# Minibinder substitutions against a FecR domain protein

The target is a FecR protein domain-containing protein from Rhodospirillaceae.

Target sequence: MRRLGFQVCAALALGLASVSGAGHAQEPPAIAGQVKTLTGSATLTRAGQSEPITAGMNLLSGDQLATAADASLGVTLRDDTTLSLGPNARLTLDSFVFDPAADKLGLAARLHRGTFAVLTGQIARLAPDRTKFTTPSANIGIRGTKFVVKVEGDE

Starting binder sequence: SNHTFVLLVRSKEKNPDREEVMRDFVALERFLSAEIARLEAAGVESREAYRQAIEASIEWFANYTGGKRTIRAGEVTHGDAIAQ

Predicted starting complex, target first:
Amino acid sequence: MRRLGFQVCAALALGLASVSGAGHAQEPPAIAGQVKTLTGSATLTRAGQSEPITAGMNLLSGDQLATAADASLGVTLRDDTTLSLGPNARLTLDSFVFDPAADKLGLAARLHRGTFAVLTGQIARLAPDRTKFTTPSANIGIRGTKFVVKVEGDE
Amino acid sequence: SNHTFVLLVRSKEKNPDREEVMRDFVALERFLSAEIARLEAAGVESREAYRQAIEASIEWFANYTGGKRTIRAGEVTHGDAIAQ
Repeated sequence: MRRLGFQVCAALALGLASVSGAGHAQEPPAIAGQVKTLTGSATLTRAGQSEPITAGMNLLSGDQLATAADASLGVTLRDDTTLSLGPNARLTLDSFVFDPAADKLGLAARLHRGTFAVLTGQIARLAPDRTKFTTPSANIGIRGTKFVVKVEGDE
Repeated sequence: SNHTFVLLVRSKEKNPDREEVMRDFVALERFLSAEIARLEAAGVESREAYRQAIEASIEWFANYTGGKRTIRAGEVTHGDAIAQ
């Protein structure tokens, strides 16, 4: 099986452009979710720049989350999708779109290594075919509302 | 090669408290990590340690949650993962 390449969502670049503060093309980046809990150390990488995670921090499409060996990280997305990352985990939130009135629904996340607990939200309920959780070895189809994923991350 | 294991969880509650569910999931992850480490230290091959730890987690998790949540586990090595 060939490793699937995930395309970085252009939404990240639009979010950076909002710093300009003026103009009809400037929208605030759409918040995908928020960090709810953190034990230990974790890192958010956005647009190639990394910073420590703190509780309450906003998440955007394109963000990568990584937990240290002693860490546990809980996040909740705007559709109530809830993710827990165990130690030594790495996840990229490739895209998150939640506008059910406009039938714009989508969630794509890559689970690179570690253990993840997932409680699916409204996107998975309303549009299961537009919800993708992938690992280096598999695509995870959404049939249930609650699951735990363990990805072997070692060579 | 890499392996992906998917554990589906069923709650007996119609509308379970999502924070409680996530706390139970964190406890499950910690049980799995500790059990895998114990089995590997005892000489069990890594993939088999994962499989045995997942098997052990089914009864452990049912007891830990007081029967509120149960697990069905699956292993995925390639392609689509669908919990049955």

All structures and binding effects described here are computed predictions, not experimental measurements.

1. Versus the starting binder, the Arg18Glu candidate is predicted to bind more weakly. Arg18, in the binder's first helix, hydrogen-bonds to the backbone of target Asp80, Leu119 and Thr120 and rests against Leu119. Glutamate cannot donate such bonds, which may be why the candidate cannot be placed reliably on the target. Arg18 stays.

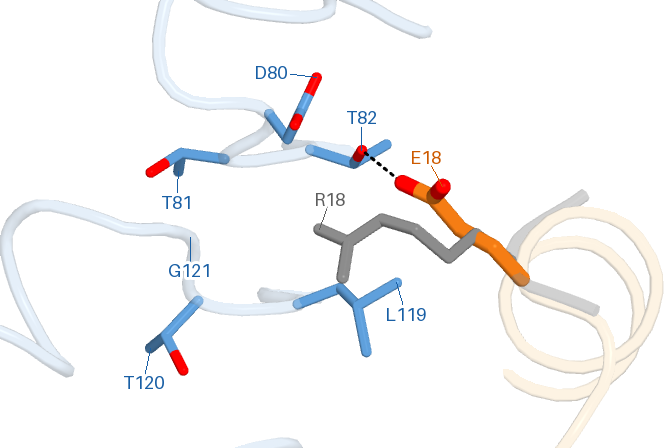
Arg18Glu, with the old side chain in gray, the new one in orange and target residues, including Asp80, Leu119 and Thr120, in blue. Throughout, dashed lines are the polar contacts of just the one model drawn; the text follows the consensus of the predictions, so the two can differ.

2. Predicted binding after Ser33Asn is about unchanged. Ser33, in the first helix, has no consistent partner, whereas asparagine hydrogen-bonds to target Thr115 and Lys150. These bonds may only replace ones made with water. Ser33 stays.

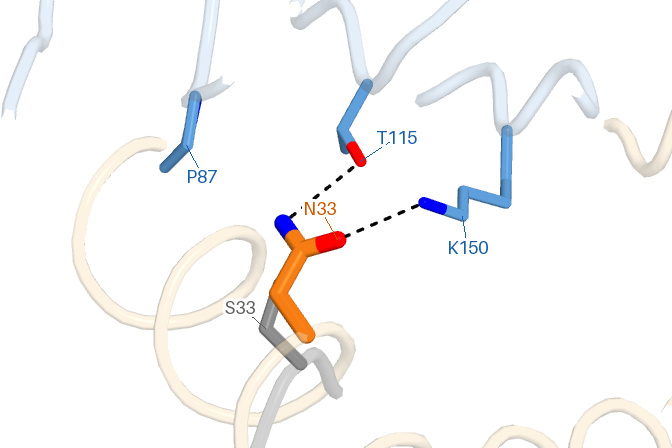
Ser33Asn beside target Pro87, Thr115 and Lys150.

3. Val76Tyr gives a much tighter binder in the prediction. Both side chains, in the binder's second strand, lie against target Ala138. Elsewhere, binder Asn2 gains a hydrogen bond to target Asp154, while binder His3 loses side-chain contact with target Glu152. The ring may cover more surface, but the contacts do not explain so large a gain. Tyr76 is carried forward.

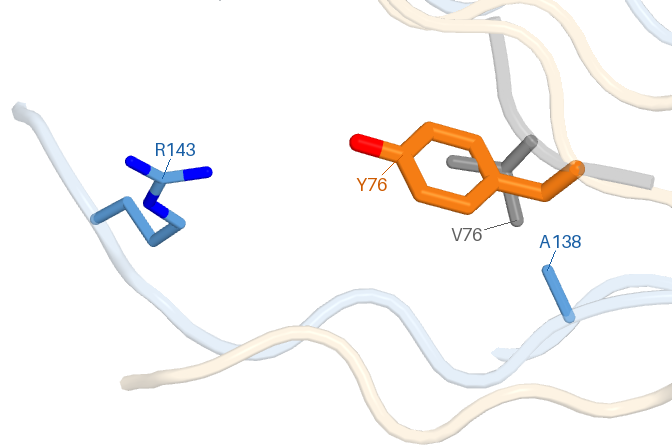
Val76Tyr with target Ala138 and Arg143.

4. The candidate with Val21Leu is expected to bind less tightly than the best design so far. Either residue, in the first helix, meets target Leu119 and Lys146, but binder Asn2 and His3 lose hydrogen bonds involving target Ser137 and Glu152. The longer side chain may shift the binder's seating. Val21 stays.

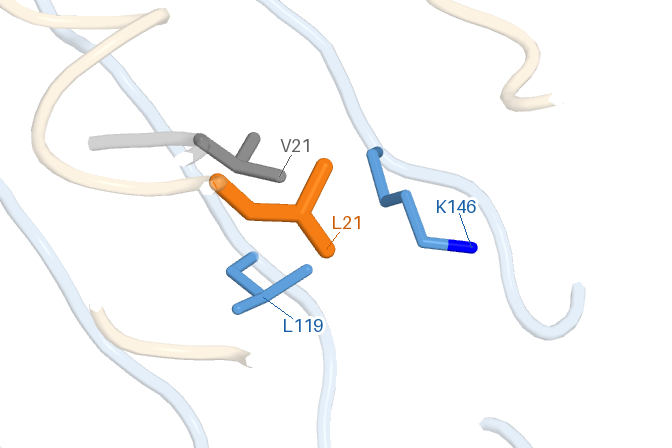
Val21Leu with target Leu119 and Lys146.

5. Tyr50Thr is a predicted improvement. Tyr50, in the second helix, lies against target Lys150 and Glu152, whereas threonine only grazes Lys150. Binder Phe5 now reaches target Glu152, and binder Leu28 reaches target Val148, suggesting that removing the bulky ring lets other residues settle closer. Thr50 is carried forward.

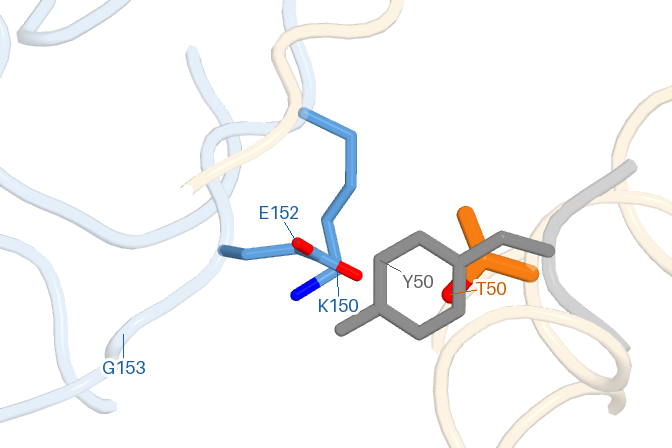
Tyr50Thr near target Lys150, Glu152 and Gly153.

6. The Thr77Gly candidate, set against the best design so far, is modelled as an equivalent binder. This loop position makes only glancing contact with target Ser137 either way, so its side chain probably contributes little. Thr77 stays.

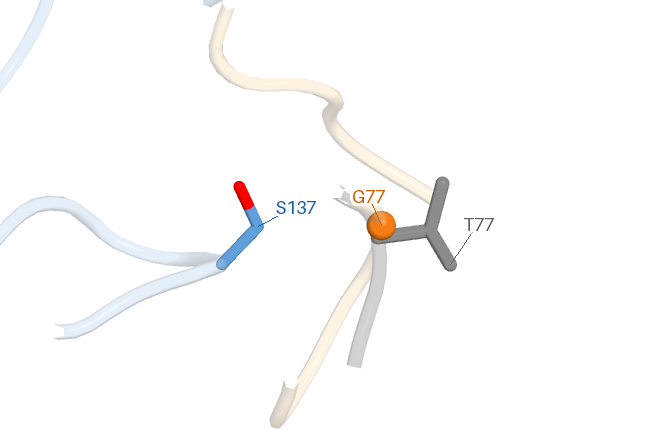
Thr77Gly beside target Ser137.

7. Versus the best design so far, Glu29Met is predicted to give the stronger binder. Glu29, in the first helix, touches target Gly86 and Thr115. Methionine keeps these contacts and adds target Ser84, Leu85, Phe116 and Ala117, and binder Ser1 gains a backbone bond to target Asp154. A flexible, nonpolar chain probably suits this uncharged patch better than a carboxylate. Met29 is carried forward.

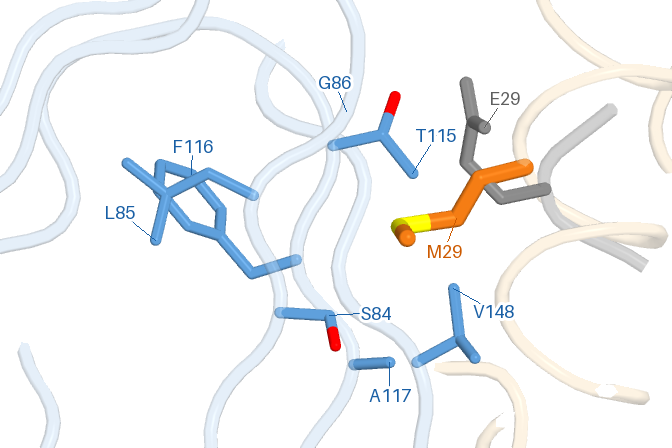
Glu29Met with target Ser84 to Gly86 and Thr115 to Ala117.

8. Computed binding after Gly79Tyr is reduced. Gly79, in a binder loop, forms a backbone hydrogen bond with target Asn139. Tyrosine makes no lasting contact, and binder Ala81 also loses its bond to Asn139. Glycine may permit a backbone shape that aligns the binder's third strand with the target. Gly79 stays.

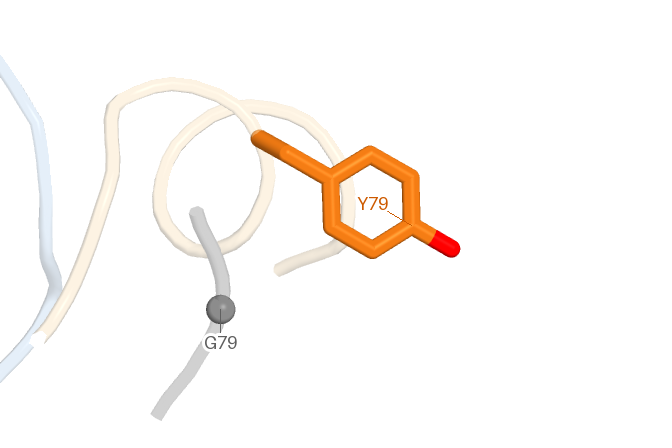
Gly79Tyr, with the old binder overlaid on the new pose and no target residue near enough to draw.

9. Phe5Met gives a much looser binder in the prediction. This first-strand position keeps its backbone pairing with target Lys150, but methionine loses the ring's contacts with target Lys150 and Glu152. A flat, rigid ring probably fits better against the carbon stems of those side chains. Phe5 stays.

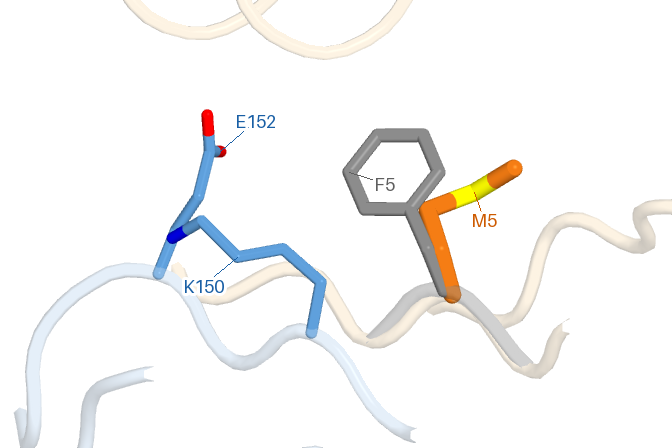
Phe5Met with target Lys150 and Glu152.

10. The candidate with Ala83Ile is expected to bind about as tightly as the best design so far. Both residues, in the third strand, make backbone bonds to target Gly141, Arg143 and Gly144 and touch Phe147. Isoleucine also reaches target Ile140, but binder Val6 loses that contact, possibly cancelling the benefit. Ala83 stays.

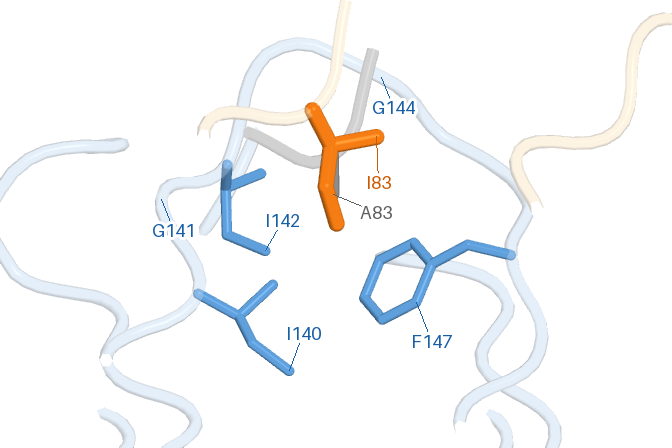
Ala83Ile with target Ile140, Gly141, Gly144 and Phe147.

11. Phe5Gln is predicted to be a large setback. Glutamine retains the backbone pairing with target Lys150 and hydrogen-bonds to target Glu152, but gives up the ring's packing against both. Together with the methionine result, this suggests that the aromatic ring itself matters. Phe5 stays.

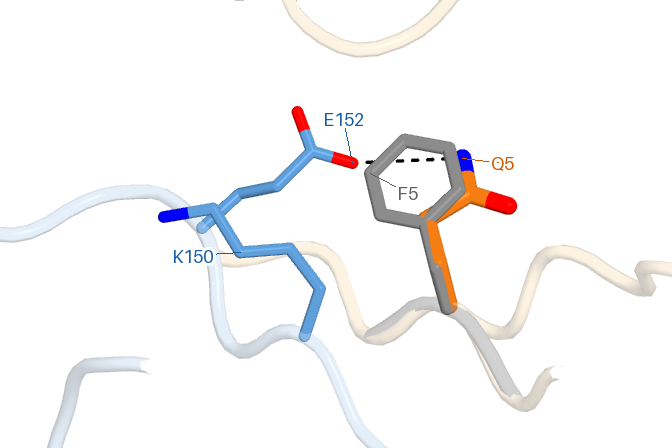
Phe5Gln with target Lys150 and Glu152.

12. The Leu7Met candidate, set against the best design so far, is modelled as an equivalent binder. Like leucine, methionine in the first strand pairs with the backbone of target Val148 and leans against it, so a similarly sized nonpolar chain seems sufficient. Backbone bonds to target Asn139 move from binder Gly79 and Ala81 to binder Asp80 and Ile82. Leu7 stays.

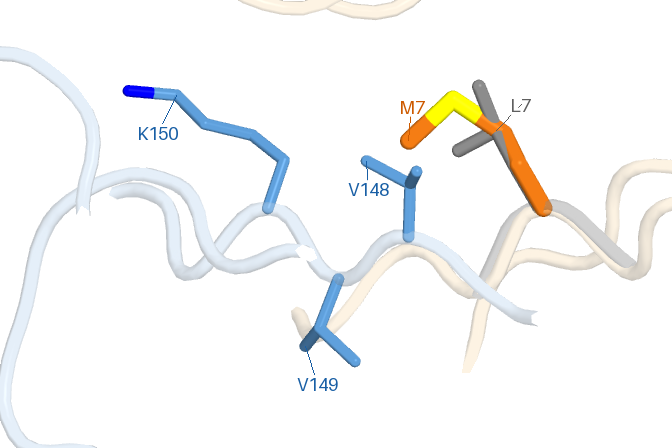
Leu7Met along target Val148, Val149 and Lys150.

13. Versus the best design so far, Arg30Lys is predicted to give an equally good binder. Arg30, in the first helix, only brushes target Thr39 and Ser72, and lysine has no regular contact, so there is apparently little to lose. Arg30 stays.

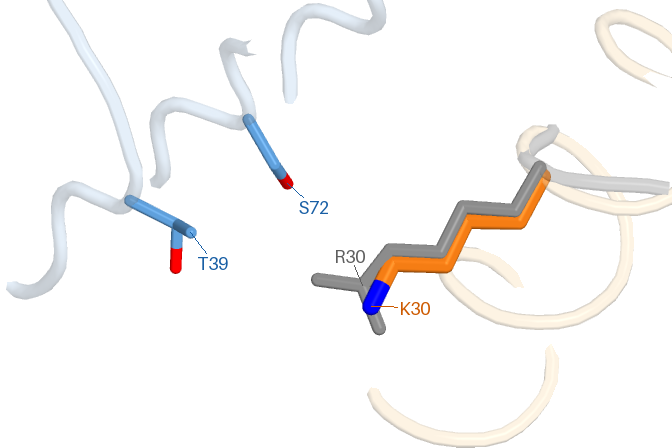
Arg30Lys with target Thr39 and Ser72.

14. Computed binding after Leu7Trp is greatly reduced. Tryptophan keeps leucine's contacts with target Val148 and extends to Val149 and Lys150. However, binder Val6 loses target Ile140, and binder Met29 loses target Leu85. The large ring probably crowds the interface despite touching more of it. Leu7 stays.

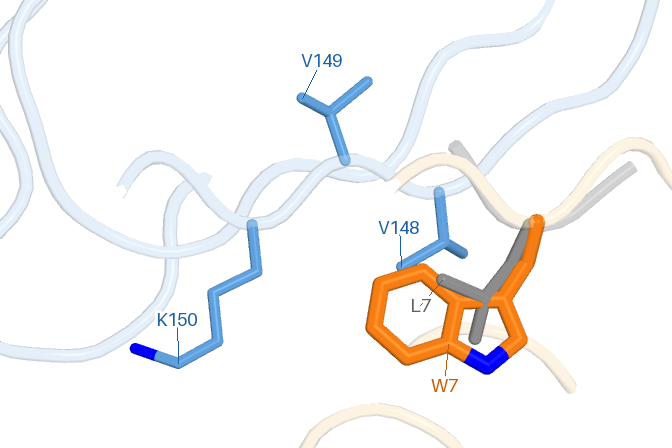
Leu7Trp along target Val148, Val149 and Lys150.

15. Leu7Tyr gives a far looser binder in the prediction. The backbone bond to target Val148 survives, but the side-chain contact goes, as do hydrogen bonds from the backbones of binder Asn2 and Thr4 to target Ser137. The site appears to accept aliphatic chains more readily than bulky rings. Leu7 stays.

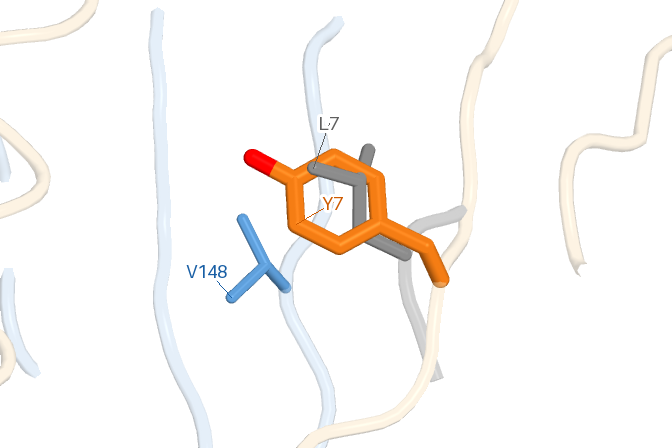
Leu7Tyr beside target Val148.

16. The candidate with Ile36Glu is expected to bind about as well as the best design so far. Ile36, in the first helix, skims target Lys150, and glutamate forms a salt bridge with it. The cost of stripping water from the charges may offset their attraction. Ile36 stays.

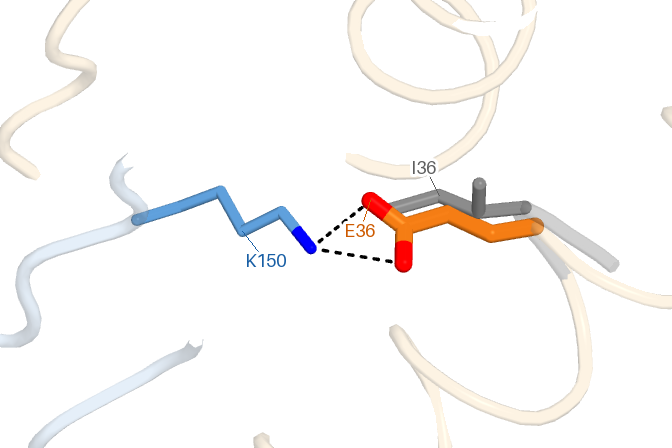
Ile36Glu beside target Lys150.

17. Ala81Val is predicted to be a wash. Ala81, in the third strand, makes backbone bonds to target Asn139 and Gly141 and touches Ile140, whereas valine only grazes Asn139. Binder Asp80 and Ile82 pair with Asn139 instead, so a shift of the strand may compensate. Ala81 stays.

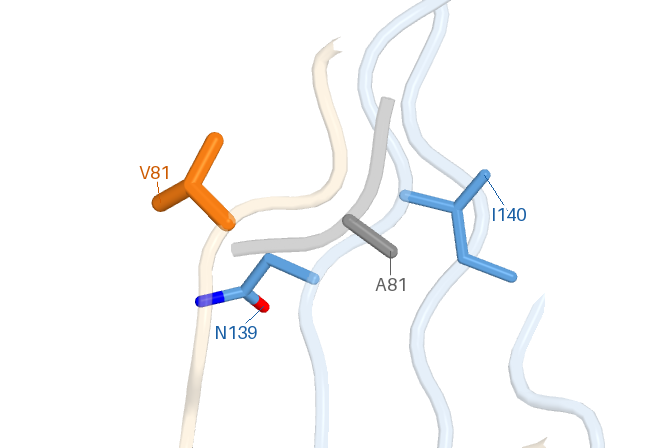
Ala81Val with target Asn139 and Ile140.

18. The Asp80Ser candidate, set against the best design so far, is modelled as an equivalent binder. Binder Asp80, in the third strand, has marginal contact with target Asn139, and serine has similarly faint contact with target Ser137, Ala138 and Asn139. Neither side chain seems to matter much. Asp80 stays.

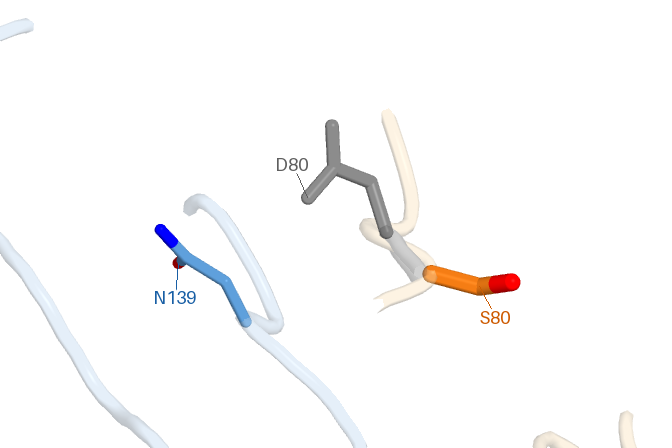
Asp80Ser beside target Asn139.

The best design overall combines Val76Tyr, Tyr50Thr and Glu29Met. It is predicted to bind far better than the starting binder, and its interface is modelled with confidence.

Final binder sequence: SNHTFVLLVRSKEKNPDREEVMRDFVALMRFLSAEIARLEAAGVESREATRQAIEASIEWFANYTGGKRTIRAGEYTHGDAIAQ

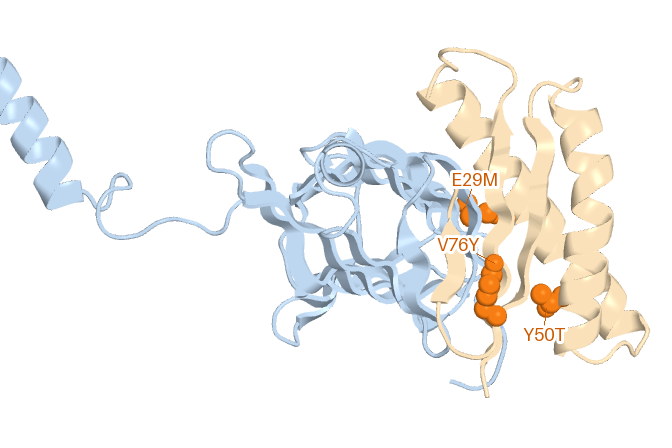
The final complex, with the target in pale blue, the binder in pale orange and the side chains from Glu29Met, Tyr50Thr and Val76Tyr as orange spheres.

The predictions favor a binder that pairs strands with two stretches of the target. Binder His3, Phe5, Leu7 and Val9 bond to the backbone of target Glu152, Lys150, Val148 and Lys146, while binder Gly79, Ala81 and Ala83 follow target Asn139 to Gly144. In and around these binder strands, the preferred residues are phenylalanine at 5, leucine or methionine at 7, tyrosine at 76 and glycine at 79.

On the binder's first helix, the predictions favor arginine at 18 to bond with the target backbone, a compact valine at 21 and a long nonpolar chain at 29. With binder Met22, Phe25 and Leu28, these cover the target face around Ala117, Leu119 and Val148. At binder position 50, a small threonine is preferred to tyrosine.

The changes predicted to weaken binding are reversing the charge at binder position 18, removing the ring at 5, lengthening the side chain at 21 and placing large rings at 7 or 79. Added polar contacts at 33 and 36 bring no predicted gain, nor do the substitutions tried at 30, 77, 80, 81 and 83.